Mutations in a minibinder against a Paraburkholderia phage tail protein

The target, a phage tail protein from Paraburkholderia or possibly one domain of it: MALKKEILIAAVGAPATIHRVDSVTINKLGNTTVANISSFYSTSALSQGLQPLAQISMPLEGLPAKGQDAWEFAEAALAAAAPDGETVEAVIGQQGVDRYIFASAEILDL

The starting design, a 64-residue minibinder: SEREAFRRVFRIAADYLRAQGASRDEVRETLSELKPYLIPDDGEDDADARALFYQVMDEVLAAQ

Backbone model:
Amino acid sequence: MALKKEILIAAVGAPATIHRVDSVTINKLGNTTVANISSFYSTSALSQGLQPLAQISMPLEGLPAKGQDAWEFAEAALAAAAPDGETVEAVIGQQGVDRYIFASAEILDL
Amino acid sequence: SEREAFRRVFRIAADYLRAQGASRDEVRETLSELKPYLIPDDGEDDADARALFYQVMDEVLAAQ
């Protein structure tokens, strides 16, 4: 499963289009979930095992609900729309990654 | 096509880097570093992809 969204990776000046959640870490004590994402140029780059253009650690709000798949929780939280009035530029720069960088991404069953 | 995909990525990257103040030589150097993210680079079976990569890069930079 992967997220599809074109995001410019400023460090290399190139777009990443396919983003794979590599791990989901759930901290019940801290009431937090962290997704680790590898961002690839294309589906072909991902399937061939090429180098990801970026690797992102994204803290998410809360925990999966009882019975909810952790991968589904993470992907839905990542793809969620940004809060009203926020505009999120699809660029990952050197100053960190916007929480809503993946907003409205298409979720693919890869 | 792979050619059109390279053309697109190089135009996006070049436009972004030039807007940040990079010279043409700096853009070429940065685009060359993209190779391991875009194509396999581990043998003679990849020679056609490598040749196309640099050919399209040169085409895009010449058009700027």

The site was built from target strands and loops, spanning E6 to P15, Y41, and Q48 to L53. The binder's first helix met E6 to P15 and Y41, while its second helix and the following loop reached V12, A14, Y41 and Q48 to L53. All structures and mutation effects here were predicted computationally, not measured.

Design 1. T30Y replaced a threonine in the binder's second helix that rested against target V12. Computed binding went down, and the starting sequence remained the working design. The variant had no reliable bound arrangement, though a tyrosine ring may simply be too large for this spot.

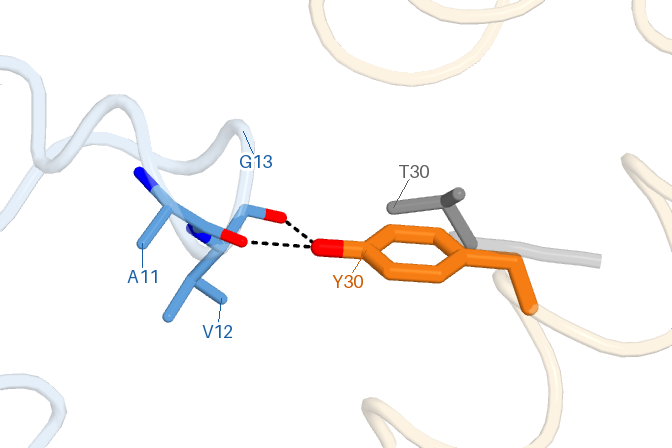
T30Y near target A11, V12 and G13, with the old side chain gray, the new one orange and target residues blue. In every panel, a dashed line is a polar contact in that particular model; the text counts only contacts that most of the models share.

Design 2. A5G removed a methyl group from the first helix, where the binder's backbone hydrogen-bonded to target Y41. The mutation was computed to be favorable and entered the working design. G5 made the same hydrogen bond, so the contacts did not explain the gain.

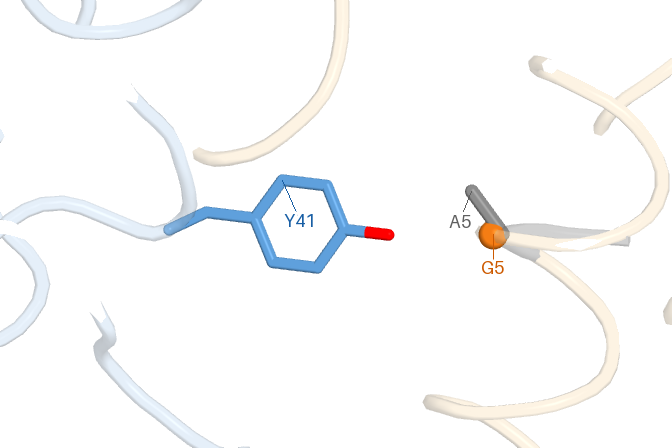
A5G beside target Y41.

Design 3. L34D put an acid in place of a second-helix leucine that lay against target V12 and A14. Computed binding fell sharply, and L34 stayed. The complex could not be modelled with confidence. Aspartate is costly to remove from water, and these nonpolar neighbors probably offered nothing in return.

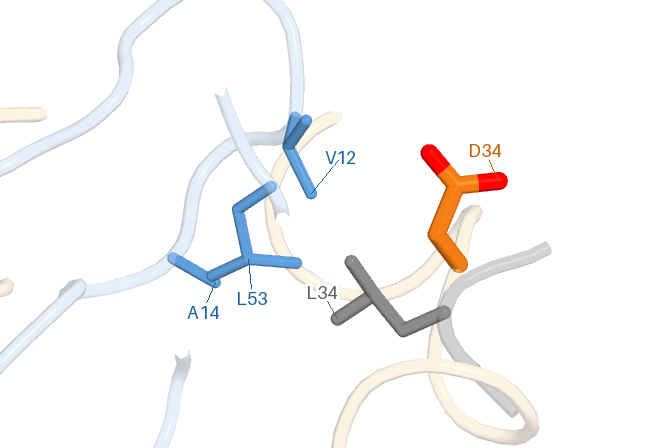
L34D with target V12, A14 and L53.

Design 4. Y37L exchanged a second-helix tyrosine, which covered target Q51, P52 and L53, for leucine. This was computed to be strongly unfavorable and was dropped. No dependable placement emerged, but the loss suggested that hydrophobicity alone could not replace the tyrosine's reach and flat face.

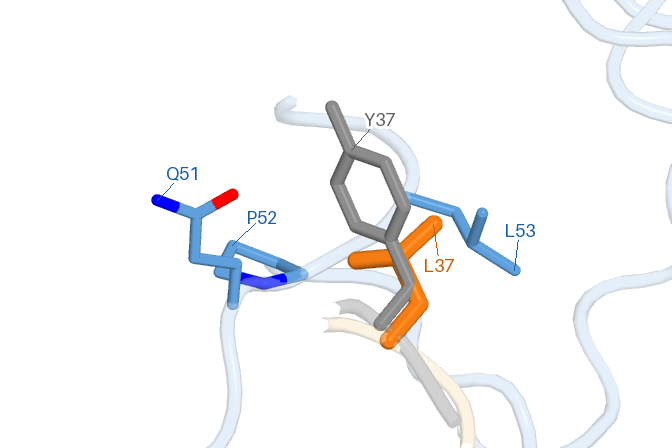
Y37L, laid onto the earlier design's pose, with target Q51, P52 and L53.

Design 5. L38Q introduced an amide where a leucine in the second helix touched target Y41. Computed binding went down steeply, so the working design was unchanged. The binder's position became uncertain, perhaps because a polar group was a poor substitute for nonpolar contact with the ring.

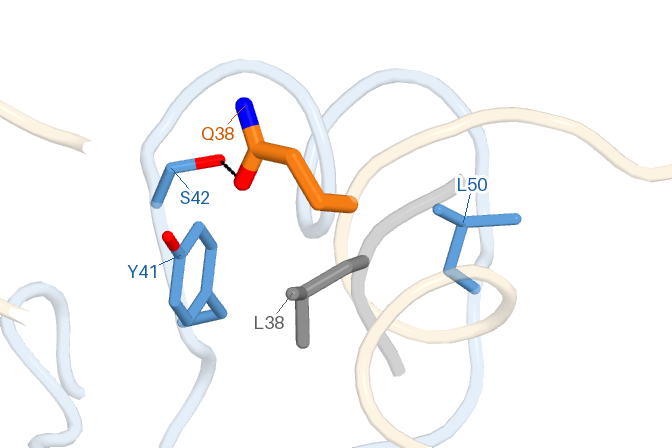
L38Q with target Y41, S42 and L50.

Design 6. Y16G removed a first-helix side chain that leaned on target L8 and A10. The result was computed to be unfavorable, and Y16 was retained. G16 made no consistent target contact. Binder A13 also lost its backbone hydrogen bond to target G13, and binder L34 lost contact with target A14, suggesting that the tyrosine helped seat both helices.

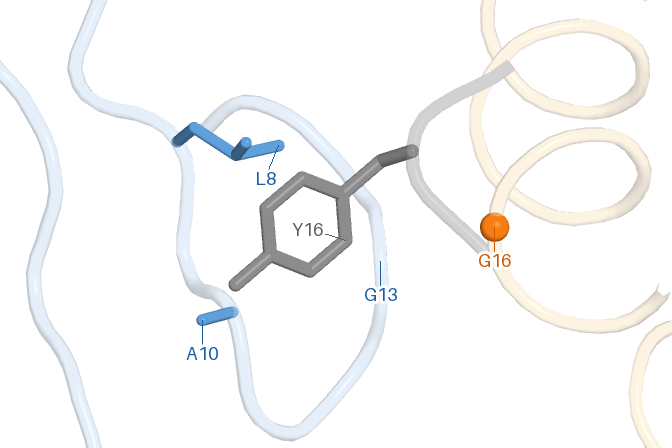
Y16G with target L8, A10 and G13.

Design 7. L38M swapped the binder leucine against target Y41 for methionine. Computed binding went up, and M38 joined G5 in the working design. The methionine kept the contact, while binder F6 now touched Y41 and hydrogen-bonded to it through the backbone. Binder V9 lost contact with target A14. An unbranched, flexible, nonpolar chain may have let the helices settle more closely around Y41.

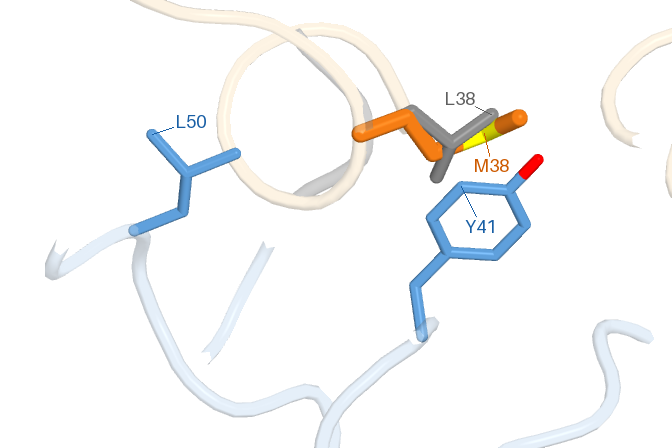
L38M with target Y41 and L50.

Design 8. I39V shortened a residue in the loop after the second helix that only grazed target L50. Computed binding was essentially unchanged, and I39 stayed. Valine brushed L50 just as lightly, so the missing carbon apparently mattered little.

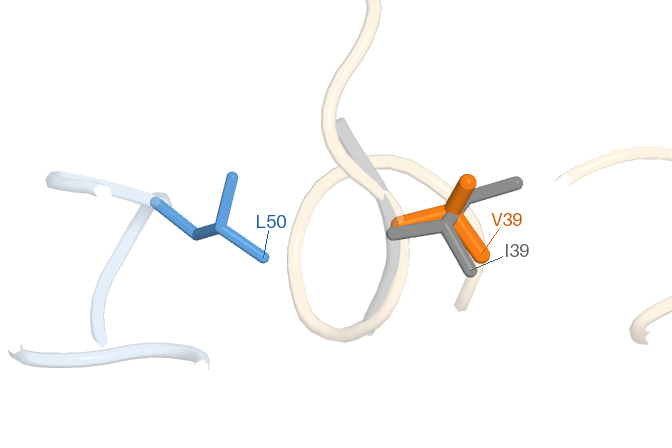
I39V beside target L50.

Design 9. M38Y replaced the binder methionine touching target Y41 with an aromatic residue. It was computed to be highly unfavorable and was set aside. Y38 still met Y41, but binder F6 lost its contact and hydrogen bond there, and binder L34 came away from target A14. The rigid ring probably crowded a space better suited to leucine or methionine.

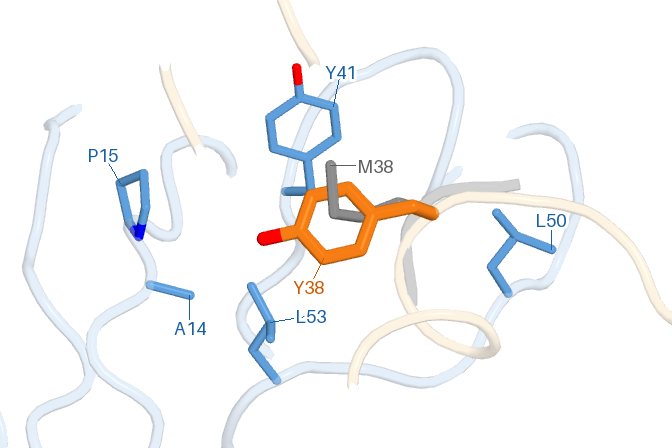
M38Y with target A14, P15, Y41, L50 and L53.

Design 10. I39A cut the binder's loop isoleucine, in marginal contact with target L50, back to a methyl group. Computed binding declined, and the mutation was not kept. Alanine still skimmed L50, leaving no clear explanation in the contacts. Since valine was tolerated, a branched side chain may support the loop's shape.

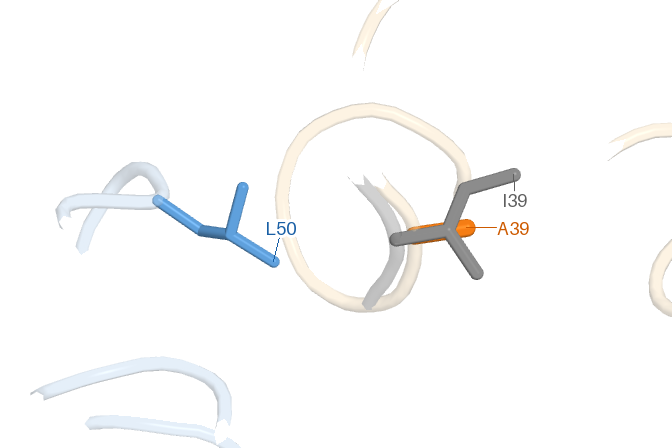
I39A beside target L50.

Design 11. Y37E placed a negative charge where the binder's tyrosine lay across target Q51, P52 and L53. A large drop in computed binding followed, and Y37 remained. No trustworthy complex was predicted. Leucine and glutamate had both fared badly, which pointed to the loss of the tyrosine itself, perhaps its ring, more than to charge alone.

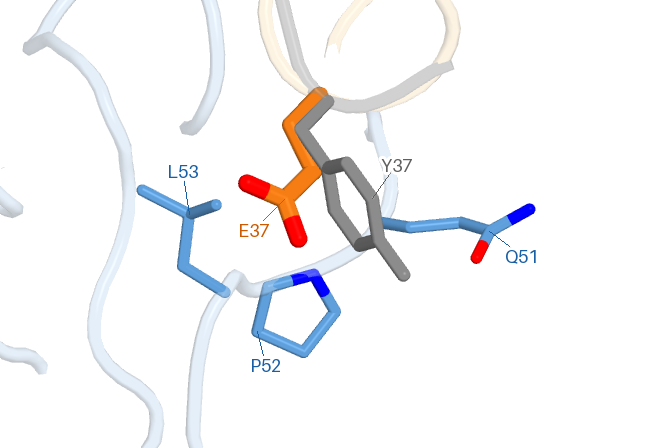
Y37E, laid onto the earlier design's pose, with target Q51, P52 and L53.

Design 12. L17W enlarged a first-helix residue that had no consistent contact with the target. Computed binding rose substantially, and W17 was added to the working design. The tryptophan lay against target A11 and V12 and hydrogen-bonded to the V12 backbone. Binder P36 also gained a backbone hydrogen bond with target Q51. The indole probably suited this loop by offering both a broad nonpolar face and an NH donor within reach of its backbone.

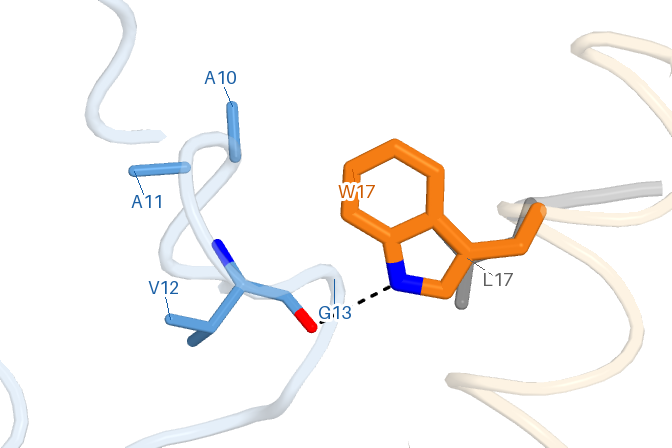
L17W with target A10, A11, V12 and G13.

Design 13. P40A replaced a binder loop proline that sat against target Q48 and L50. Computed binding held about level, and P40 stayed. Alanine made only faint contact with both residues, implying that close packing at this edge contributed little.

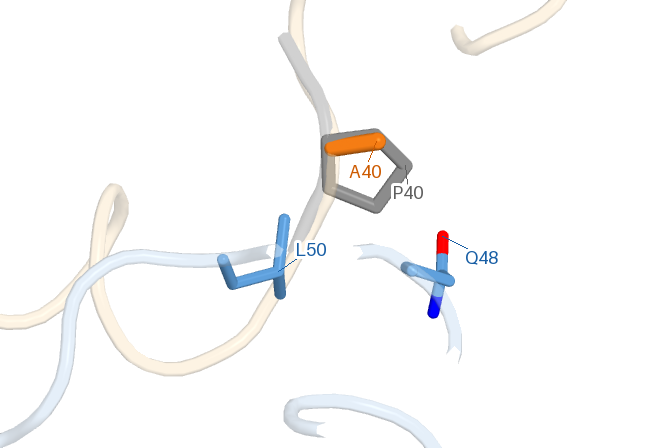
P40A with target Q48 and L50.

Design 14. A51L enlarged a residue in the binder's third helix with no lasting target contact. The mutation was computed to be neutral and was not adopted. Leucine did not engage the target either, probably because the position lay too far away.

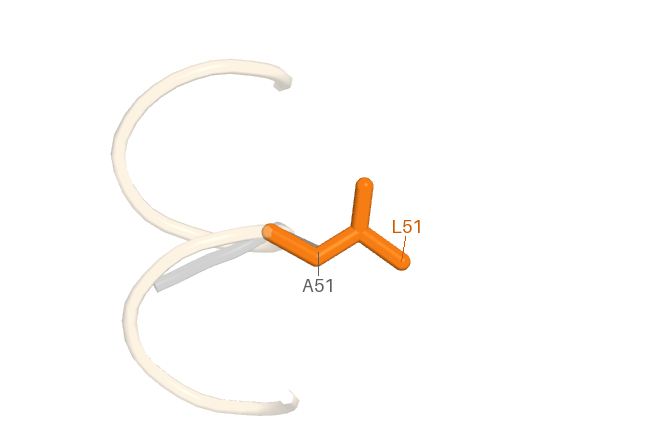
A51L, with no target residue close enough to be drawn.

Design 15. V9T introduced a hydroxyl into a first-helix residue that touched target P15 and Y41. Computed binding hardly moved, so V9 was retained. Threonine kept both contacts, suggesting that its similar branched shape was enough.

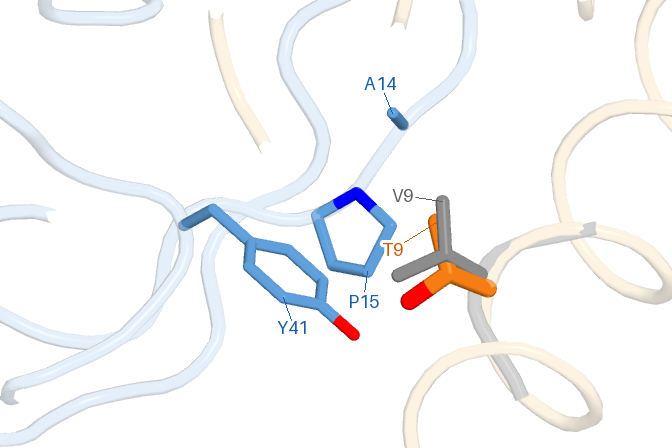
V9T with target A14, P15 and Y41.

Design 16. P36Q replaced a second-helix proline whose backbone hydrogen-bonded to that of target Q51. There was no appreciable change in computed binding, and P36 stayed. Glutamine lost the bond and only brushed target L50 and Q51, while binder Y37 gained contact with target V12. Either the changes offset each other or the bond mattered little.

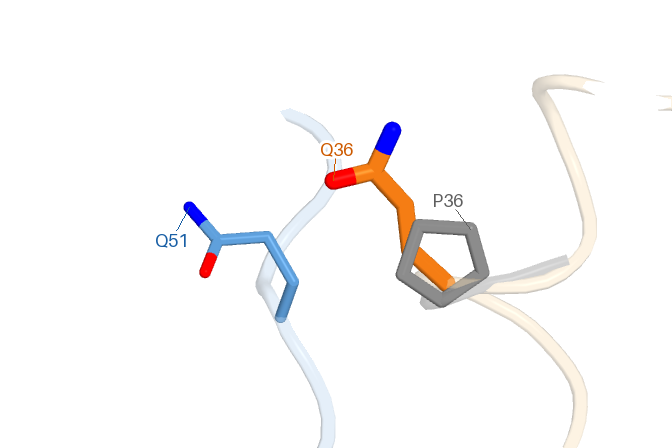
P36Q beside target Q51.

The best design overall was design 12, carrying A5G, L17W and L38M. Its interface was predicted with confidence, and its computed binding was far above that of the start.

Final sequence: SEREGFRRVFRIAADYWRAQGASRDEVRETLSELKPYMIPDDGEDDADARALFYQVMDEVLAAQ

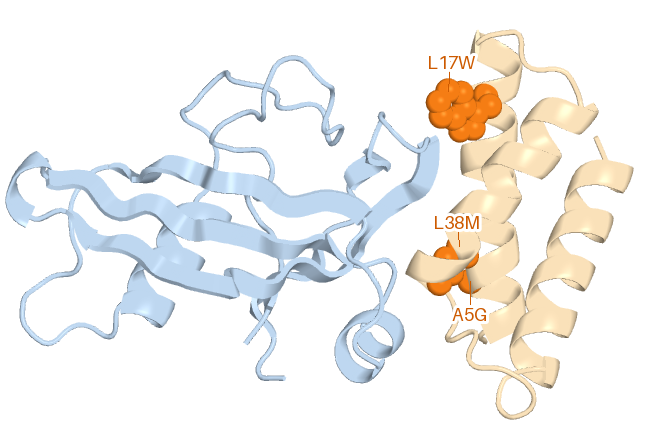
The final complex, with the target pale blue, the binder pale orange and side chains that differ from the start as orange spheres.

For this target, the predictions favored large aromatic side chains at three binder positions: Y16 against target L8, A10 and G13, W17 against target A11 and V12 with a hydrogen bond to the loop backbone, and Y37 across target Q51 to L53. They also favored nonpolar L34 against target V12 and A14. Around target Y41, the preference was for flexible, nonpolar methionine at binder position 38 and glycine over alanine at position 5. The salt bridge from binder R8 to target E6 and the contact of binder I12 with target P15 were present at both start and finish but were never tested by mutation.

The predictions argued against charge at binder position 34, an amide or a bulky ring at 38, tyrosine at 30, and giving up the tyrosines at 16 or 37. Position 39 did best with a branched side chain, either isoleucine or valine. Positions 9, 36, 40 and 51 each tolerated the one substitution tried, without a computed gain.